Researcher: The surface this nanobody covers is a patch of helices and adjoining loop on a Bacillales transcriptional regulator, with leucines set among charged side chains.

The target is: MTRQELQKLLTKKRTNLGYTHQEIADLLGTGITRQYYGMIEKGERRPSVNIAKKLGELLGINWTVFFE

The starting nanobody is: EVQLVESGGGLVQPGGSLRLSCAASGFTDGILAVAWFRQAPGKEREFVAESWRSGVTDYGASVVGRFTMSRDDSKNTVYLQMNSLRAEDTAVYYCAAVVRGRSGRATEYWGQGTLVTVSS

Backbone model:
């Protein structure tokens, strides 16, 4: 999956569920800022496996998409 | 809506052990994760541990190796096994849940807390 395809998928899932970047960051835990999540969504930063799995549960996607 | 009730707090000696319980009721099918936090007098609330439905389990640096989460899905209850307790573990312990509603949006629910005192 390309960086642009991943960004479109993440943006679509998040907005369809009604989350802001800040809300995702809050739900991921104390080590994650709004800006950090924004970098993940843009494909500028790859999350750890643990963060990827949490995002998969929050967004309803397969966490392995972050590592393909 | 989800309701969380903590129990198992009390007075314990340094080096001792204690098991906390967090029983969930209400719309428990939407629970994605349960976490423990603690707040000592005069301090900020501190992350202790979390368990996600996916199986992800994380611990705060101050408790890793000493505390263990487990759960019994049949009872909608999570546990925090606390071993090798120290005076600095004295705090009110709160459980919290990340819950996905029918709209698909997640929110947090909190229990009222249970006091753990570690004192010789």
């Amino acid at each position: 999956m390309t960086r642009q395809e991943l960004q479109k998928l993440l943006t679509k899932k998040r907005t369809n569920l009604g989350y802001t970047h800040q809300e995702i960051a809050d739900l991921l835990g104390t080590g994650i800022t709004r800006q950090y999540y924004g970098m993940i969504e843009k494909g500028e930063r790859r999350p750890s496996v643990n963060i990827a799995k949490k995002l998969g549960e929050l967004l309803g996607i397969n966490w392995t998409v972050f590592f393909e | 809506e989800v309701q969380l009730v903590e129990s198992g707090g009390g007075l314990v000696q340094p080096g001792g052990s204690l098991r906390l319980s967090c029983a969930a009721s209400g719309f428990t099918d939407g629970i994605l994760a349960v976490a423990w936090f603690r707040q000592a007098p005069g301090k900020e609330r501190e992350f202790v541990a979390e368990s996600w439905r996916s199986g992800v389990t994380d611990y705060g640096a101050s408790v890793v190796g000493r505390f263990t989460m487990s759960r019994d899905d049949s009872k909608n209850t999570v546990y925090l096994q606390m071993n090798s307790l120290r005076a600095e573990d004295t705090a009110v312990y709160y459980c919290a849940a990340v819950v996905r509603g029918r709209s698909g949006r997640a929110t947090e629910y909190w229990g009222q807390g249970t006091l753990v005192t570690v004192s010789s």

Modeller: Every structure here is computed, and every gain, loss or tie is an estimate rather than a measurement. Numbering runs sequentially along each chain, without an antibody scheme, and mutations are always the binder's.

Researcher: Binder D58 hydrogen-bonds to target N50 and pairs with K54. Binder R105 bonds to the target's G18 backbone, rests on Y19 and pairs with E23. Does D58E with R105K enhance affinity?

Modeller: No, predicted affinity is greatly diminished. No reliable pose emerges, so contacts cannot explain why two charge-preserving changes cost so much.

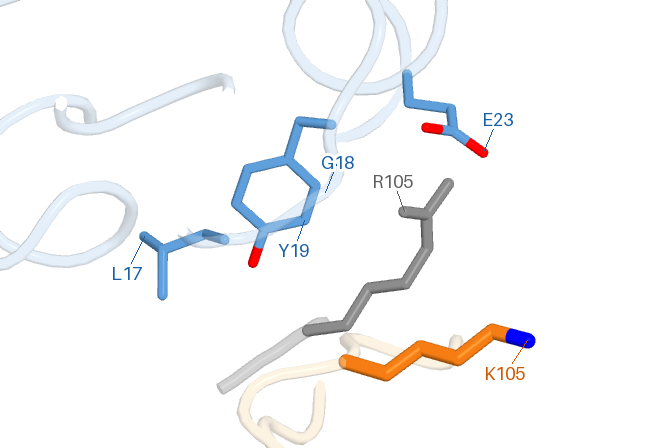
R105K laid onto the earlier pose near target G18, Y19 and E23, with the old side chain gray, the new orange and the target blue. These views use one predicted model apiece and draw its polar contacts as dashes; the text goes by what most predictions agree on, which may be fewer bonds.

Researcher: Characterise S54V with E108R. In CDR2, S54 hydrogen-bonds to target E57; in CDR3, E108 grazes target D26 and L27.

Modeller: Predicted binding improves, making this the current lead. V54 lies against target K53 and E57, and R108 bonds to the target's L27 backbone. Binder R53 gains a salt bridge to target E57, while binder L32, D58 and R100 each lose a contact. Added packing or removing an acid near target D26 may help.

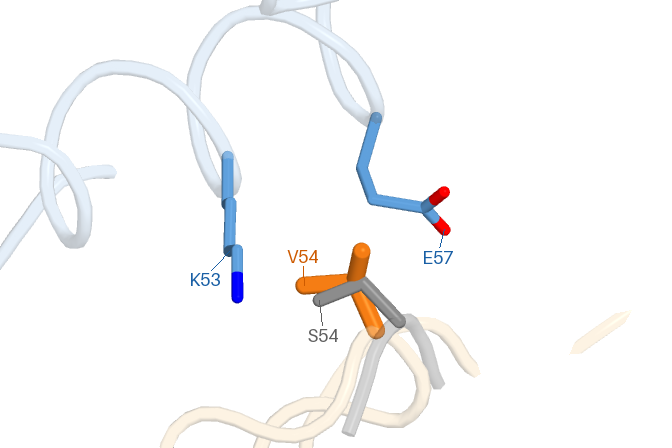
S54V beside target K53 and E57.

Researcher: Binder E50 and D58 both form salt bridges with target K54. What's the likely effect of E50I with D58E?

Modeller: Likely no real change in predicted binding, so neither is kept. I50 makes no steady contact, but E58 holds its bridge, suggesting one acidic partner suffices.

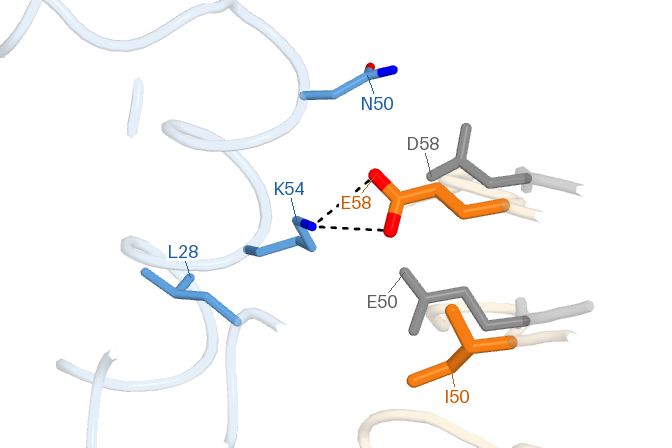
D58E and E50I near target L28, N50 and K54.

Researcher: Binder W52 nestles against target K54, E57 and L58, while R105 spans target G18, Y19 and E23. Your verdict on W52N with R105I: tighter, looser or the same?

Modeller: Far looser, as modelled, with no dependable pose. Losing the broad aromatic ring, the positive charge or both could be responsible.

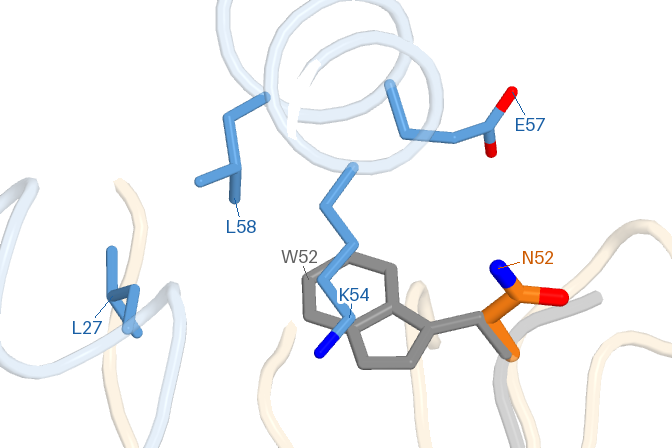
W52N laid onto the earlier pose near target K54, E57 and L58.

Researcher: In CDR3, R100 bonds to the target's E57 backbone and S103 skims target L17. Does R100N with S103M enhance affinity?

Modeller: No, predicted affinity is comparable, and the lead stands. N100 loses the bond, which seems dispensable, and M103 still only skims L17.

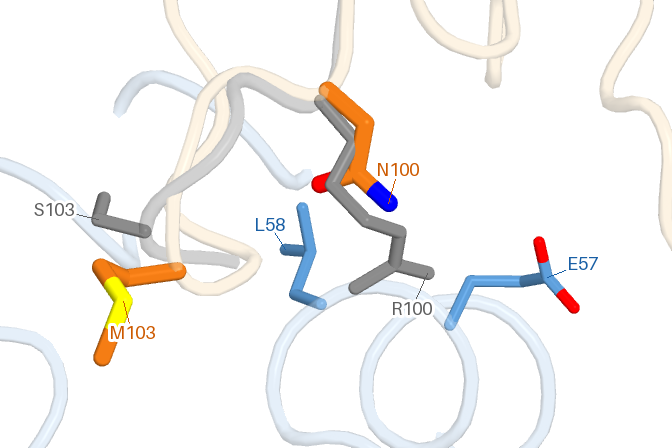
R100N and S103M with target E57 and L58.

Researcher: Characterise W52D with V98T. The tryptophan covers target K54, E57 and L58, and the CDR3 valine meets target L27.

Modeller: Predicted binding is severely impaired, and the pose is uncertain. Both mutations put polar groups where the binder meets leucines, which plausibly spoils hydrophobic packing.

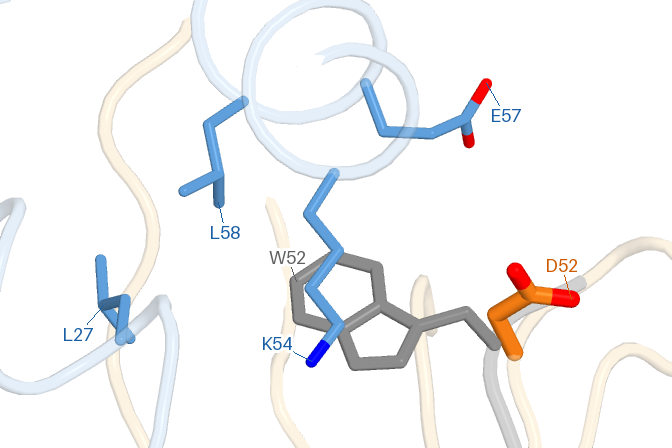
W52D laid onto the earlier pose near target L27, K54, E57 and L58.

Researcher: In CDR1, L32 leans on target E57; binder S103 brushes target L17. What's the likely effect of L32A with S103R?

Modeller: A predicted loss in binding. Both contacts persist, and binder W52 even adds target L28. Alanine may fill the space less well, but the contacts leave the loss unexplained.

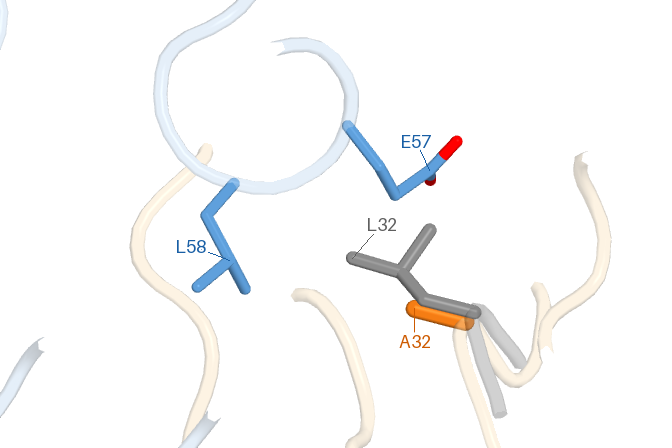
L32A beside target E57 and L58.

Researcher: Give a verdict on R105E with A106S. The arginine engages target G18, Y19 and E23, and the alanine's backbone bonds to Y19.

Modeller: Looser, by prediction. S106 keeps the backbone bond, but E105 retains only the packing against target Y19. An acid facing target E23 probably turns attraction into repulsion.

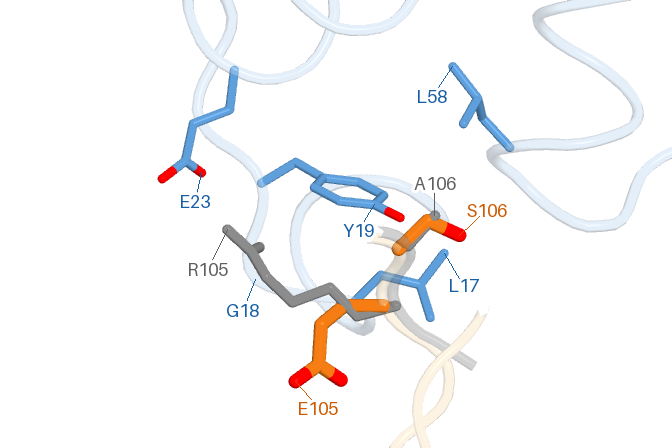
R105E and A106S near target G18, Y19 and E23.

Researcher: Does R105E, replacing that same arginine, enhance affinity alongside G104F? The glycine lightly touches target L17, Y19 and L58.

Modeller: No, computed affinity falls sharply. E105 again loses target G18 and E23, and F104 merely grazes target L17 and Y19, though binder F47 gains target T30. Replacing a flexible glycine may compound the charge reversal.

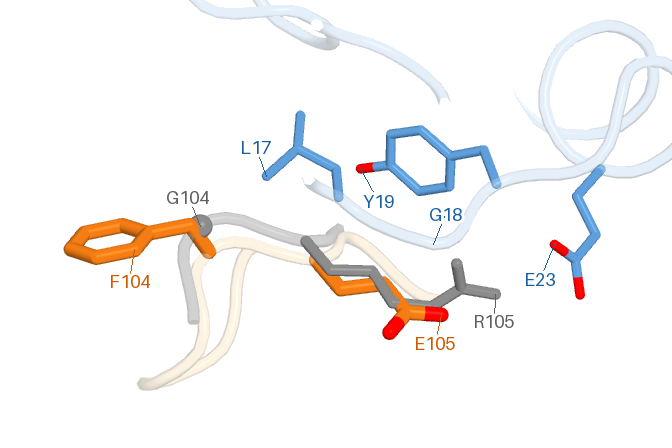
R105E and G104F near target L17, G18, Y19 and E23.

Researcher: Binder L32 rests on target E57, and binder R53 pairs with its charge. Characterise L32N with R53H.

Modeller: Modelled binding is greatly impaired. N32 and the binder's V54 backbone gain hydrogen bonds to E57, but H53 hardly reaches it. Those bonds apparently cannot replace the leucine and arginine together.

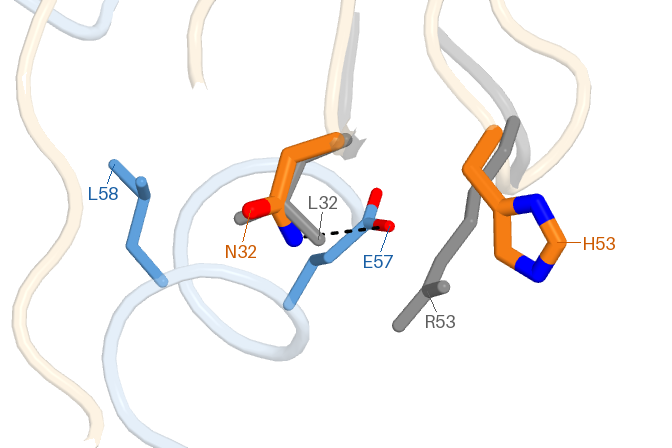
L32N and R53H beside target E57 and L58.

Researcher: What's the likely effect of L32F with V54Y? Both old residues touch target E57, and the valine also meets target K53.

Modeller: A large predicted loss. Y54 adds target K54, but F32 scarcely meets E57, and binder V56 loses target N50 and K53. The rings may be too bulky for their neighbours to settle.

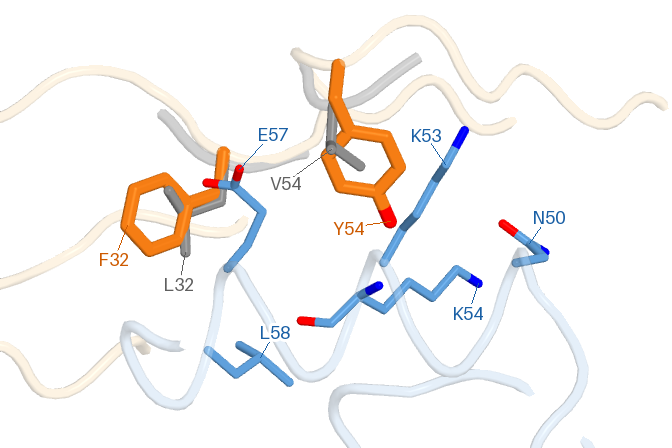
V54Y and L32F near target N50, K53, K54 and E57.

Researcher: Neither V34 in CDR1 nor T57 in CDR2 steadily contacts the target. Is V34M with T57L tighter, looser or the same?

Modeller: Tighter, as predicted, and both join the current lead. Neither new residue makes steady contact either, so any explanation, such as better support for the loops, is conjecture.

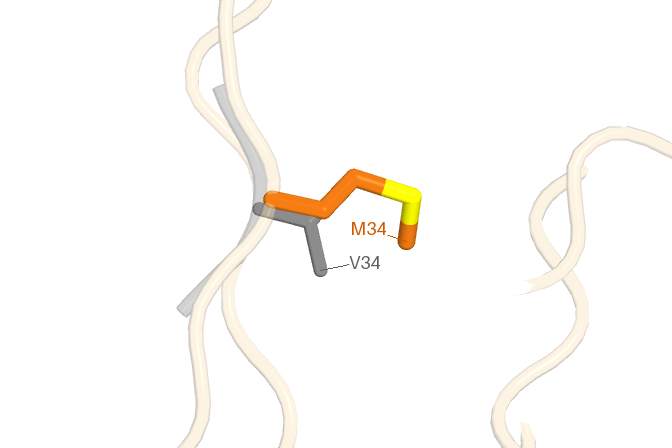
V34M, with no target residue close enough to draw.

Researcher: Binder R53 bridges to target E57, and V54 lies against target K53 and E57. Does R53Y with V54I enhance affinity?

Modeller: No, expected affinity is comparable, so neither is adopted. I54 keeps the packing while Y53 loses the bridge, which suggests that bridge is optional, at least beside isoleucine.

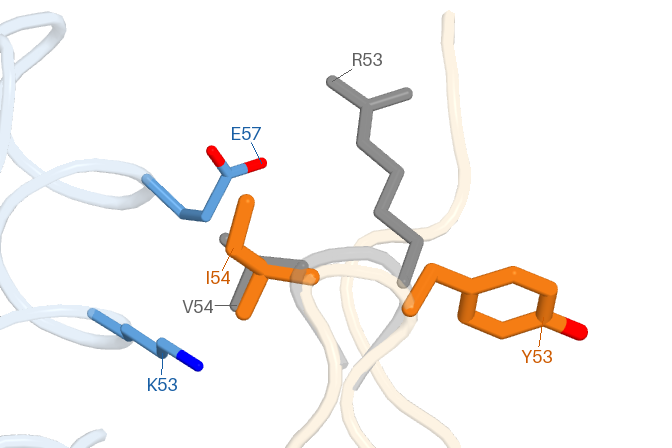
V54I and R53Y beside target K53 and E57.

Researcher: Characterise R100L with A106F. The arginine bonds to the target's E57 backbone, and the alanine's backbone to target Y19.

Modeller: Predicted binding is impaired. F106 keeps its bond and reaches target L58, but L100 disengages and binder W52 loses target E57. Since the variant with R100N tolerates losing that arginine, crowding by phenylalanine is a reasonable suspicion.

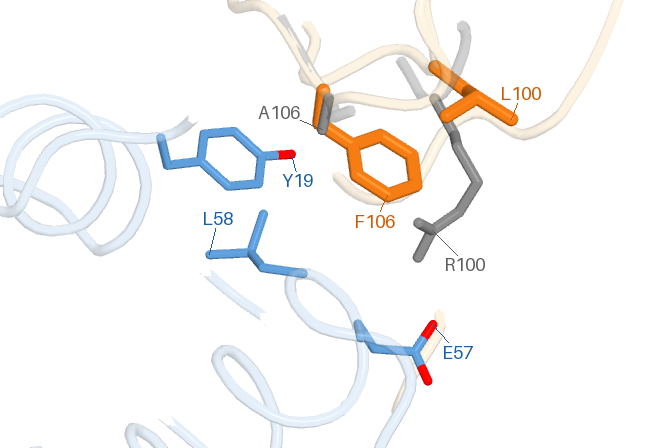
A106F and R100L near target Y19, E57 and L58.

Researcher: Binder L32 touches target E57, and V56 now lies across target N50, K53 and K54. What's the likely effect of L32R with V56T?

Modeller: Likely a loss, the predictions say. R32 gains a salt bridge to target E57, and binder D58 one to target K54, yet T56 keeps only target N50. Nonpolar contact with the lysine stems may matter more than extra charge pairs.

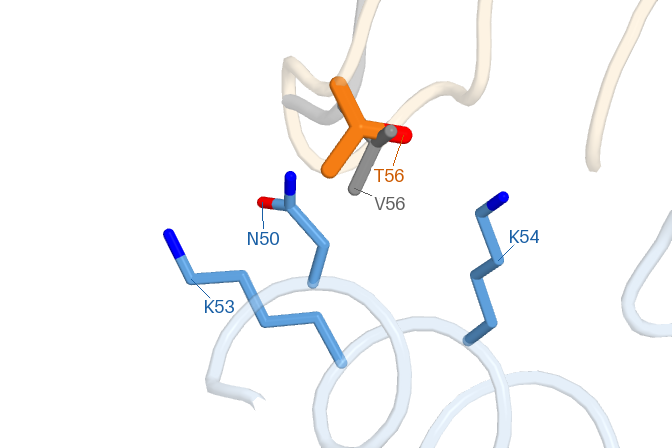
V56T beside target N50, K53 and K54.

Researcher: Your verdict on W52R with G104L? The tryptophan sits on target K54, E57 and L58; the glycine grazes target L17 and Y19.

Modeller: Far looser in prediction, without a trustworthy pose. Arginine probably cannot reproduce the ring's packing, though losing glycine may also hurt.

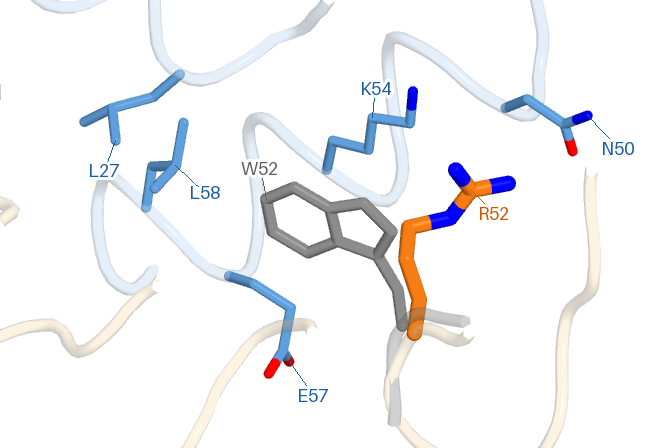
W52R laid onto the earlier pose near target K54, E57 and L58.

Researcher: Binder V54 meets target K53 and E57, and R108 bonds to the target's L27 backbone. Does V54S with R108E enhance affinity?

Modeller: No, predicted affinity is much diminished. S54 loses target K53 and E108 touches L27 without bonding, although binder D58 regains its bond to target N50. This reversal supports the valine and arginine pair without separating their contributions.

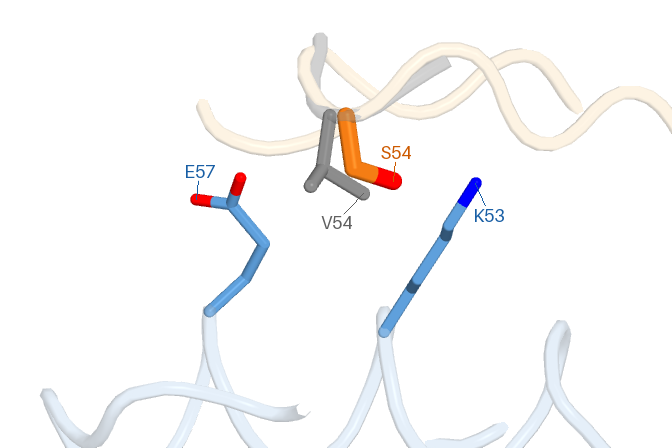
V54S beside target K53 and E57.

Researcher: Characterise V98I with R105K. The valine contacts target L27, and the arginine target G18, Y19 and E23.

Modeller: Predicted binding improves, and both are kept. I98 stays on L27, and K105 preserves the arginine's interactions while adding packing against G18; binder R108 loses its L27 bond. A snugger fit at either site could explain the gain. R105K fares badly with D58E in the starting design, so context seems to matter.

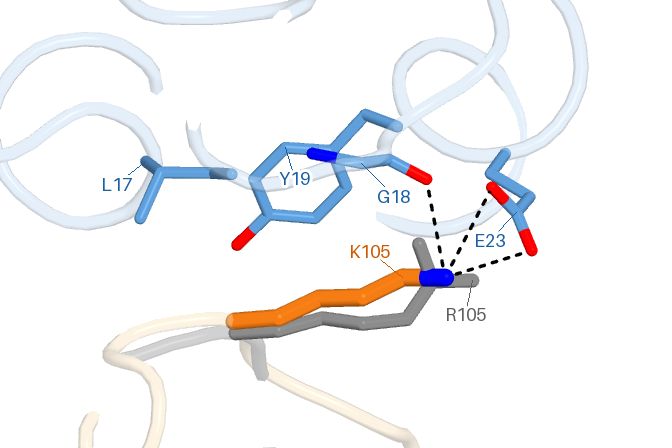
R105K near target L17, G18, Y19 and E23.

Researcher: Which design is best overall?

Modeller: The one carrying V34M, S54V, T57L, V98I, R105K and E108R. It is predicted to bind far better than the start, with a confidently modelled interface.

Its sequence is: EVQLVESGGGLVQPGGSLRLSCAASGFTDGILAMAWFRQAPGKEREFVAESWRVGVLDYGASVVGRFTMSRDDSKNTVYLQMNSLRAEDTAVYYCAAIVRGRSGKATRYWGQGTLVTVSS

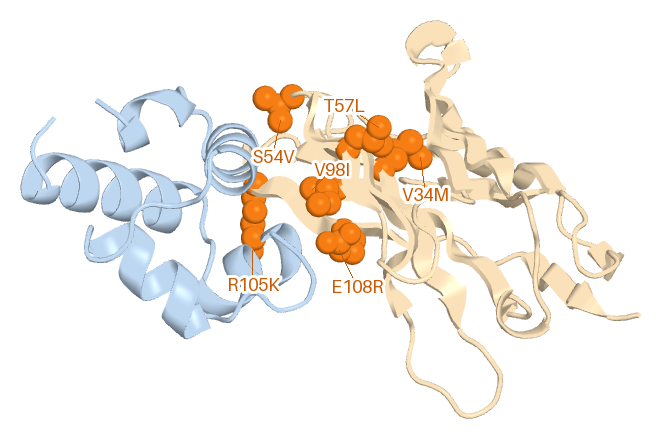
The final complex, with the target pale blue, the binder pale orange and side chains that differ from the start as orange spheres.

Researcher: What does this target want from a binder?

Modeller: The predictions favor a hydrophobic centre: binder W52 against target K54, E57 and L58, with aliphatic side chains at binder 32, 54 and 56 around it, and I98 on target L27. They also favor a positive residue at binder 105 facing target E23, an acid facing target K54, and a small residue at binder 106 whose backbone bonds to target Y19. Binder R108, which ends up bonded to the target's D26 backbone, is favored together with V54, as is the noncontacting pair M34 and L57.

Because the mutations come in pairs, individual roles remain inferences. Still, the predictions argue against replacing binder W52 or G104, making 105 acidic, putting rings at both 32 and 54, or trading nonpolar packing for extra polar bonds.